Client: The target is a GCN5 family acetyltransferase from Paenibacillaceae.

Target sequence: MEEKFAFPELETERLYIRVLQESDSTAVFRHFADEEVTRYMDIPPCKELAEASEIIRFHTEDPGCRWGIFDKATGQLAGTLGYHCWVTGEQSRAEIGYDLSSGWWGRGLMTEAISPVIRFGFGDMGLELIEATADPANERSARLLERLGFQHKEELVDGLVYYFLPKPEAGE

Starting antibody Fv: VH: EVQLQQSGVELVRAGSSVKMSCKASGYYKAYSSFNWVKQRPGQGLEWIGYNYPYLTNATYNEKFKGKTTLTVDKSSNTAYMQLRSLTSEDSAVYFCARARYRRGIYSFLYWGQGTTLTVSS VL: DIQMTQIPSSLSASLGDRVSISCRASQDIDEKLNWYQQKPDGTIKLLIYFADTLYSGVPSRFSGSGSGTDYSLTISNLEQEDIATYFCQQTDSDTFTFGGGTKLEIK

Here is the predicted structure of the unmutated complex.
């Protein structure tokens, strides 16, 4: 089987959520060059445009995807969101990752963006479990994950808080 | 849990080249870099450089530019370090490590067992 | 390059003791400092990152402190398994540098 799982465009009231393409590299570069955006991420701030292109290209090879979060009113990239480390089969699971440019904070945009992505994960992707990790000092992420119903373990995993969200019971 | 398995002991002649490997296994985040560190007998640690699997170019400590070539084979999740024009100064244990970047700091979370290189005259 | 000066170079102490190891950077490194332990068999592991944050699985008798140019690692209630060489490392600059190491022995 050589066909990849197709990740769709998703839409919310204020946002288009579409898979990043190489044509987005300038916007992605500006986003990931910001130290406030990368503070709690696993990548350093981008130093040059070519690094942004390589980030986009890398995700075409990873099981999962990375969506760009685009503001409908301006067309600007507000952040990214996606699944990585997707394990299919029995107890299918993936890790969700997200980031929002500092200029877009405080408007409920990440909650708006992540909700349909979670539904897509449990639905079309068939995930049984959605995982996330967050730095213990990242209070914004902790509050977001808790509001979305993620549970967490007491023990840190590689120095990070491990969050998990099991698939909801049928009939919700 | 990440495990790093390095290639075995190397005994080589001065003037030659050597290529050693570091294979990562287990679950890990995609953005972890492979780092290389030199430790001469009875001495401290010296950072050589790193690769990210998603980036084409390695980053080098200036002292090791020209001496080393760092590469990653993404399909096998294996990093390689080639050392050339070997001298007795290159006799050392070489470690690979995988680093996590967060809040402006690189922290070397996982370390290989080390590869001992002995350069004979 | 940022120079990392580690004191003492060796240390001998008794079981149950409290010891401290000093690490000084040649410039402000904004707390971007790690501590590593190298056991006698050569294996290396992370103890503390970001100057004072204990890595998961590391015993609470280890602690780190400091800011600016001056940092320390403290080991309380020394145990036999703490026999090792300890290294500080800064990663604030583009060239990562380690301290010279502190070899800890137990009498």
């Amino acid at each position: 089987m050589e066909e990849k799982f197709a990740f769709p465009e998703l839409e919310t009231e204020r946002l288009y959520i579409r898979v990043l393409q190489e044509s987005d590299s300038t916007a992605v570069f500006r986003h990931f060059a910001d130290e406030e955006v990368t503070r709690y991420m696993d990548i350093p701030p981008c130093k040059e445009l070519a690094e942004a292109s390589e980030i986009i290209r890398f995700h075409t090879e990873d099981p999962g995807c990375r969506w760009g979060i685009f503001d409908k009113a301006t067309g600007q990239l507000a952040g990214t969101l996606g699944y990585h480390c997707w394990v299919t089969g029995e107890q299918s699971r993936a890790e969700i990752g997200y980031d929002l440019s500092s200029g877009w904070w405080g408007r409920g945009l990440m909650t708006e963006a992540i909700s349909p992505v979670i539904r897509f994960g449990f639905g079309d992707m068939g995930l049984e479990l959605i995982e996330a990790t967050a730095d213990p000092a990242n209070e914004r992420s902790a509050r977001l994950l808790e509001r979305l119903g993620f549970q967490h373990k007491e023990e840190l995993v590689d120095g990070l808080v491990y969050y998990f969200l099991p698939k909801p019971e049928a009939g919700e | 849990e990440v495990q790093l398995q390095q290639s075995g002991v190397e005994l080589v002649r001065a003037g030659s080249s050597v290529k050693m490997s570091c294979k990562a296994s287990g679950y890990y985040k995609a953005y972890s870099s492979f780092n290389w560190v030199k430790q001469r007998p009875g001495q401290g640690l010296e950072w050589i450089g790193y690769n990210y699997p998603y980036l084409t170019n390695a980053t080098y400590n200036e002292k090791f530019k020209g001496k080393t070539t760092l590469t990653v084979d993404k399909s096998s999740n294996t990093a390689y370090m080639q050392l050339r024009s070997l001298t007795s100064e290159d006799s050392a244990v070489y470690f690979c490590a995988r680093a996590r970047y967060r809040r402006g700091i690189y922290s070397f979370l996982y370390w290989g067992q080390g590869t001992t290189l002995t350069v004979s005259s | 390059d940022i120079q990392m000066t580690q004191i003492p170079s060796s240390l001998s102490a008794s079981l149950g003791d409290r010891v401290s190891i000093s690490c000084r950077a040649s410039q402000d490194i904004d707390e971007k400092l790690n501590w590593y332990q190298q056991k006698p068999d050569g294996t290396i592991k992370l103890l503390i990152y970001f100057a004072d944050t204990l890595y998961s699985g590391v015993p609470s008798r280890f602690s780190g402190s400091g800011s600016g140019t001056d940092y320390s690692l403290t080991i309380s209630n020394l145990e036999q398994e703490d026999i090792a060489t300890y290294f500080c490392q800064q990663t604030d600059s583009d060239t990562f540098t380690f301290g010279g190491g502190t070899k800890l022995e137990i009498k």

Consultant: Every structure and binding outcome here comes from prediction, not measurement.

Client: Numbering sequentially along each chain, what does heavy A30→P + heavy P53→T do?

Consultant: It gives a predicted gain and becomes the reference, the design to beat. In CDR-H1, heavy P30 keeps alanine's contact with target F58, and its ring also reaches target H84. Heavy T53 in CDR-H2 only grazes target F58. The added packing may outweigh heavy K29's lost salt bridge to target D42, though either replacement could be responsible.

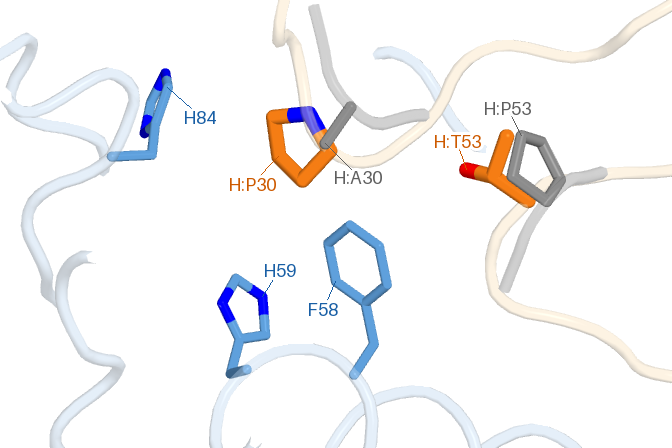
Heavy A30→P + heavy P53→T near target F58, H59 and H84, with old side chains gray, new ones orange and target residues blue. Dashes in these pictures mark polar contacts in a single prediction; the text goes by what most predictions agree on, which may be fewer bonds.

Client: What about heavy P30→R + heavy Y31→T?

Consultant: Computed binding goes down. Arginine trades target F58 and H84 for target T133. Heavy Y31 lies against target D42, I43 and H59, hydrogen bonding to the last, whereas threonine, probably too short, makes no lasting contact.

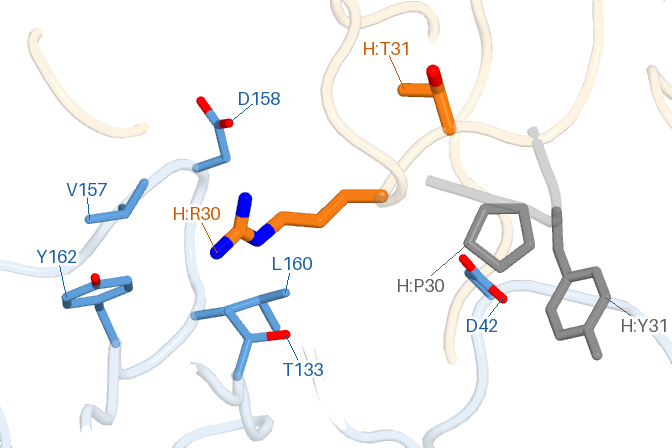
Heavy P30→R + heavy Y31→T near target D42, T133 and L160, with the old binder overlaid on the new pose.

Client: And heavy Y52→R + heavy R102→Q?

Consultant: Predicted affinity increases greatly, making this mutant the reference. In CDR-H3, heavy Q102 hydrogen bonds to target D135, replacing arginine's contacts with target Y40, D42 and L160. Heavy R52 only brushes target P44 and E51, where tyrosine rests against that proline. With so much contact surrendered, the size of the gain has no obvious explanation.

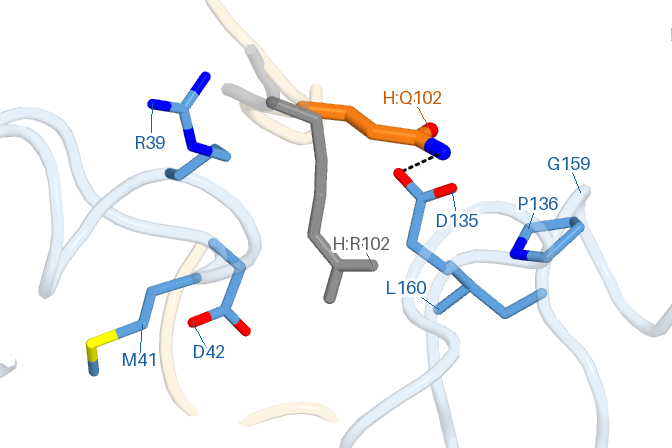
Heavy R102→Q near target D42, D135 and L160.

Client: How does heavy K29→H + heavy R100→N fare?

Consultant: It is predicted to bind far more weakly. Histidine hydrogen bonds to target D42 but lacks lysine's salt bridge to target E95 and hydrogen bond to target T133. Asparagine loses arginine's bond to the target D158 backbone and its packing against target L160. Both sites may need a longer reach.

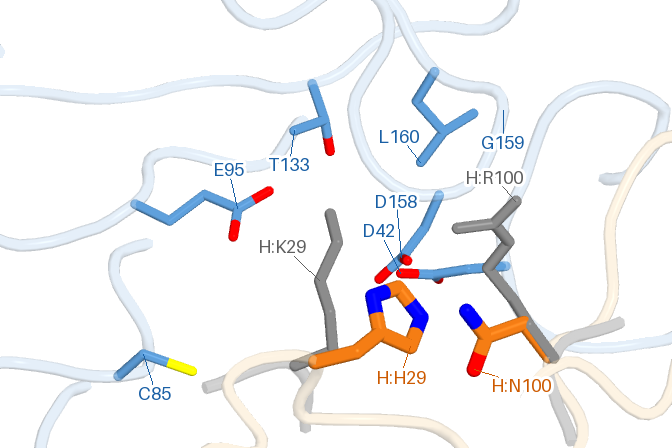
Heavy K29→H + heavy R100→N near target D42, E95, T133 and D158.

Client: What happens with heavy R100→F + heavy Y101→W?

Consultant: A large predicted loss. Heavy F100 cannot donate arginine's hydrogen bond and finds no stable partner. Heavy W101 keeps tyrosine's packing along target D42, I43 and P44, and adds hydrogen bonds to the backbone of target T38 and I43. That suggests the missing arginine is the problem, without clearing tryptophan.

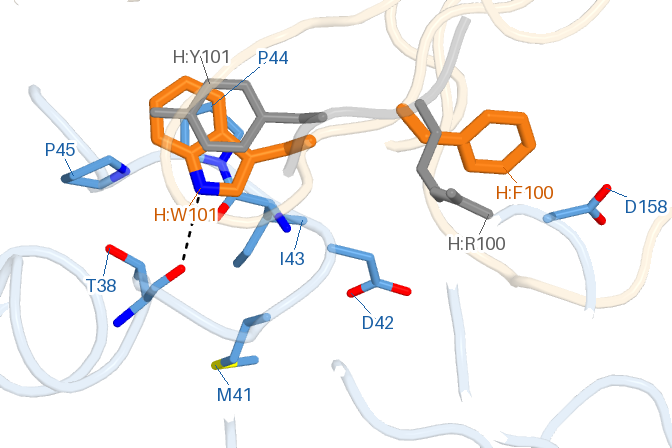
Heavy R100→F + heavy Y101→W near target T38, I43, P44 and D158.

Client: And heavy Y31→N + light Y55→E?

Consultant: Computed binding drops sharply. Heavy N31 holds on to target D42 alone, leaving target I43, F58 and H59. In CDR-L2, light Y55 packs against and hydrogen bonds to target D158. Glutamate does neither, and that aspartate may repel it.

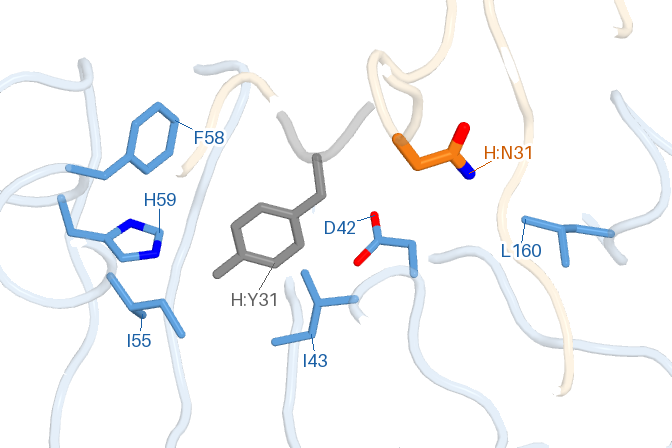
Heavy Y31→N near target D42, I43, F58 and H59.

Client: What of heavy L55→Q + heavy Y101→N?

Consultant: The pair is predicted to be strongly deleterious. Heavy L55 leans on target helix residues E51 and E54. Glutamine keeps only the latter, hydrogen bonding to it while heavy T56 loses its own bonds there. Heavy N101 swaps packing against target I43 for a bond to its backbone. The new polar contacts seem poor compensation.

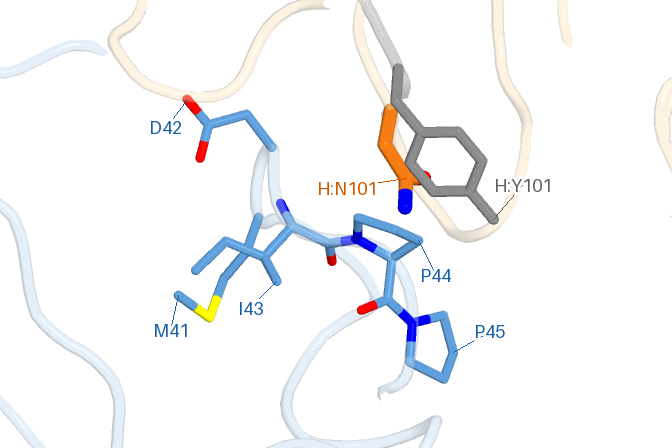
Heavy Y101→N near target D42, I43 and P44.

Client: How about heavy R100→M + heavy Y110→L?

Consultant: Predicted affinity decreases. Both original CDR-H3 residues hydrogen bond to target D158, and neither nonpolar replacement stays in contact with the target. Methionine is long and flexible, so reach without a hydrogen bond donor appears insufficient.

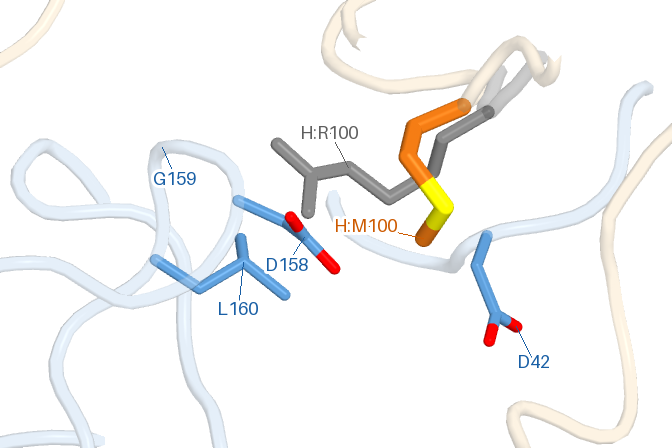
Heavy R100→M near target D158, G159 and L160.

Client: And heavy K29→R + heavy L109→A?

Consultant: This mutant is predicted to bind more weakly. Arginine preserves lysine's links to target E95 and T133 and adds a salt bridge to target D42. Alanine, like leucine, only skims target D158. The cost may lie elsewhere: light Y55 stops packing against target D158, and light S56 loses its bond to the target G159 backbone.

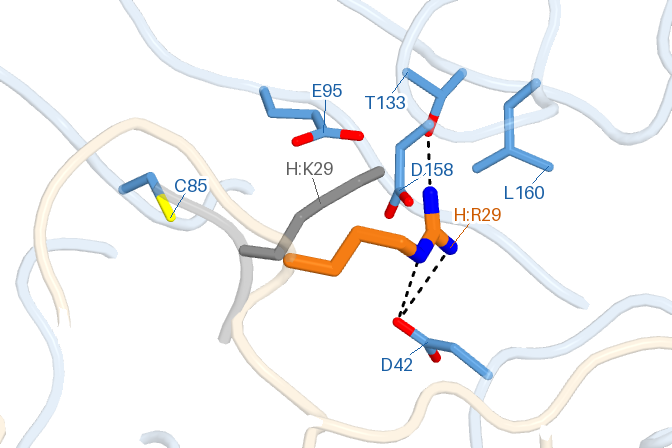
Heavy K29→R near target D42, E95 and T133.

Client: What does heavy L55→F + heavy Y101→D give?

Consultant: A large predicted loss. The modelled pose is too uncertain to describe new contacts. Aspartate would put a negative charge where tyrosine meets target D42, but repulsion is only a guess, and phenylalanine may contribute too.

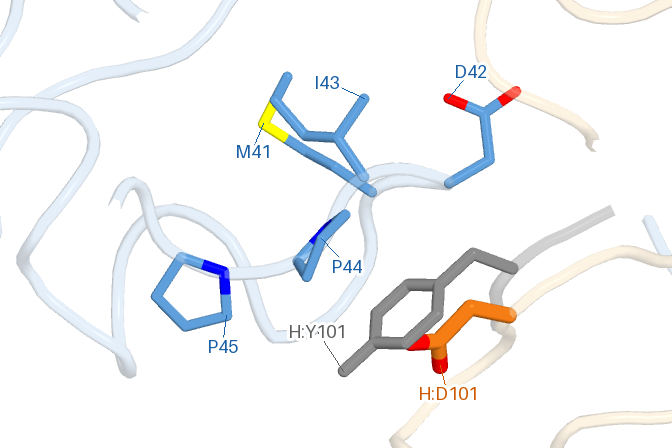
Heavy Y101→D with target D42, I43 and P44.

Client: And heavy L55→P + heavy Y101→H?

Consultant: Computed binding goes down steeply. Proline leaves target E51 and scarcely reaches target E54. Histidine retains tyrosine's packing partners and bonds to the target M41 backbone. Heavy P30 and Y31 also lose some packing, so the disturbance seems to spread into CDR-H1.

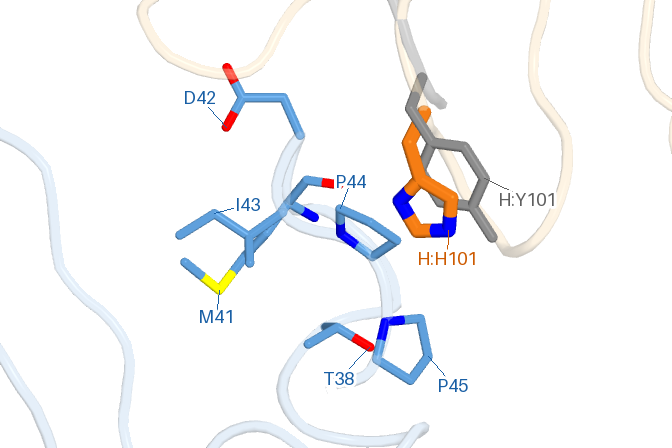
Heavy Y101→H near target M41, D42, I43 and P44.

Client: What about heavy Y101→F + heavy L109→F?

Consultant: It is predicted to be deleterious. Heavy F101 covers tyrosine's stretch of loop plus target P45, and heavy F109 settles against target D158, which leucine hardly reaches. Light S56 loses its bond to target G159, but the contacts otherwise offer little explanation.

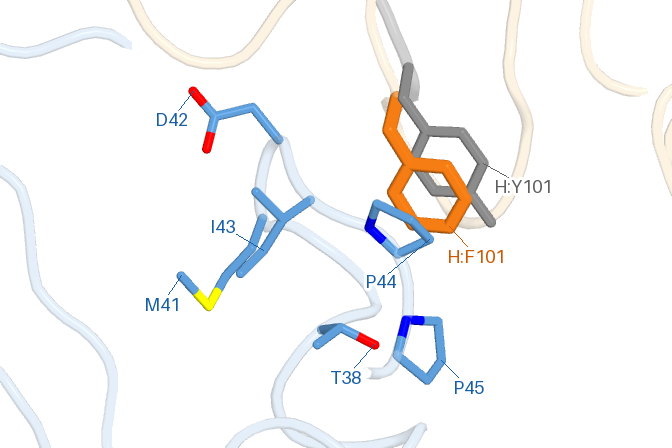
Heavy Y101→F near target D42, I43, P44 and P45.

Client: How does heavy S32→G + heavy F34→Y do?

Consultant: It is predicted to bind more tightly and becomes the reference. Neither CDR-H1 position makes lasting contact with the target, before or after, and heavy R103 loses packing against target D135. The contacts do not explain the gain, although an effect on loop shape is possible.

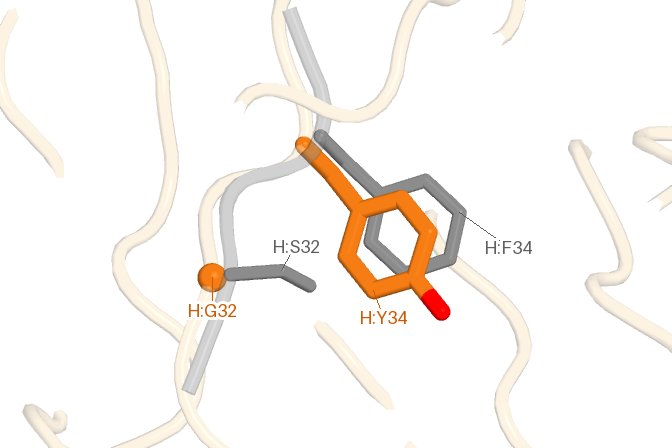
Heavy S32→G + heavy F34→Y, with no target residue close enough to draw.

Client: And heavy Y28→G + heavy Y31→K?

Consultant: Predicted affinity decreases greatly. Lysine still lies along target D42, I43 and F58, but loses tyrosine's packing and hydrogen bond with target H59. Heavy position 28 only grazes target C85 either way, yet neighboring heavy Y27 lets go of target C85 and E95, perhaps because glycine loosens the loop. The framework salt bridge from heavy K74 to target E61 also disappears.

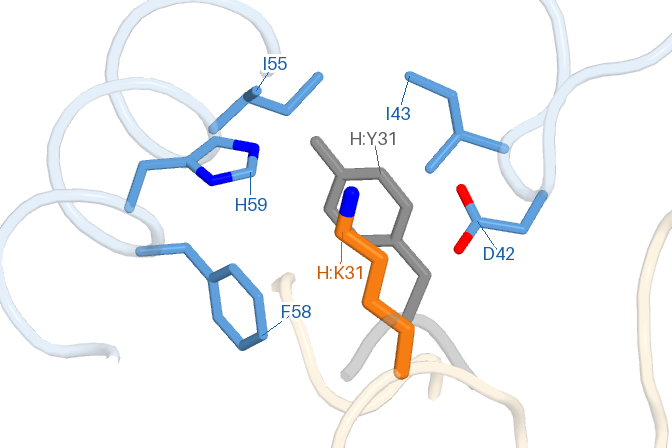
Heavy Y31→K near target D42, I43, F58 and H59.

Client: What happens with heavy Y101→I + heavy Y110→H?

Consultant: Computed binding goes down. Isoleucine keeps the contacts with target D42, I43 and P44. Histidine gives up tyrosine's hydrogen bond and close packing with target D158, so its shorter reach is a plausible cause, though the effects are not separated.

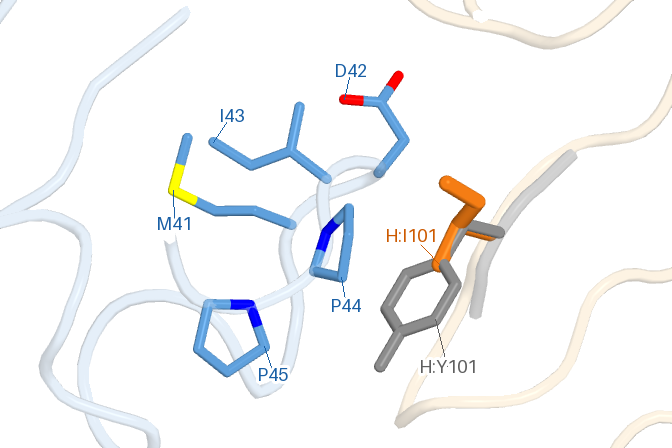
Heavy Y101→I near target D42, I43 and P44.

Client: Which design is best overall?

Consultant: The one carrying heavy A30→P + S32→G + F34→Y + Y52→R + P53→T + R102→Q, with the light chain unchanged. It is predicted to bind far more tightly than the start, and its interface is modelled with confidence.

Final sequence: VH: EVQLQQSGVELVRAGSSVKMSCKASGYYKPYGSYNWVKQRPGQGLEWIGYNRTYLTNATYNEKFKGKTTLTVDKSSNTAYMQLRSLTSEDSAVYFCARARYQRGIYSFLYWGQGTTLTVSS VL: DIQMTQIPSSLSASLGDRVSISCRASQDIDEKLNWYQQKPDGTIKLLIYFADTLYSGVPSRFSGSGSGTDYSLTISNLEQEDIATYFCQQTDSDTFTFGGGTKLEIK

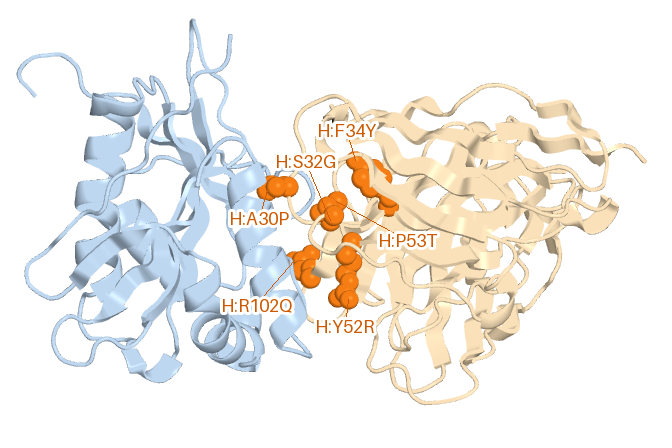
The whole final complex, with the target pale blue, the binder pale orange and side chains that differ from the start as orange spheres.

Client: So what does this target want from a binder?

Consultant: The predictions favor rings against the target's D42–P44 loop and the helix bearing F58 and H59. Heavy Y31 spans both and adds a hydrogen bond, supported by heavy P30, Y54 and Y101. Heavy L55 supplies aliphatic packing and heavy T56 hydrogen bonds at target E54.

At other acidic sites, they favor positive charges or hydrogen bond donors: heavy Y27 and K29 at target E95, heavy K74 at target E61, and heavy Q102 and R103 at target D135. The target's D158–L160 loop takes donors from heavy R100 and Y110 and light Y55 and S56.

Because the replacements come in pairs, individual preferences remain inferences. Still, the predictions favor keeping heavy K29, Y31, L55 and Y101, and they disfavor stripping donors from around target D158. Extra contacts alone are no guarantee of better computed binding, especially when established ones are lost.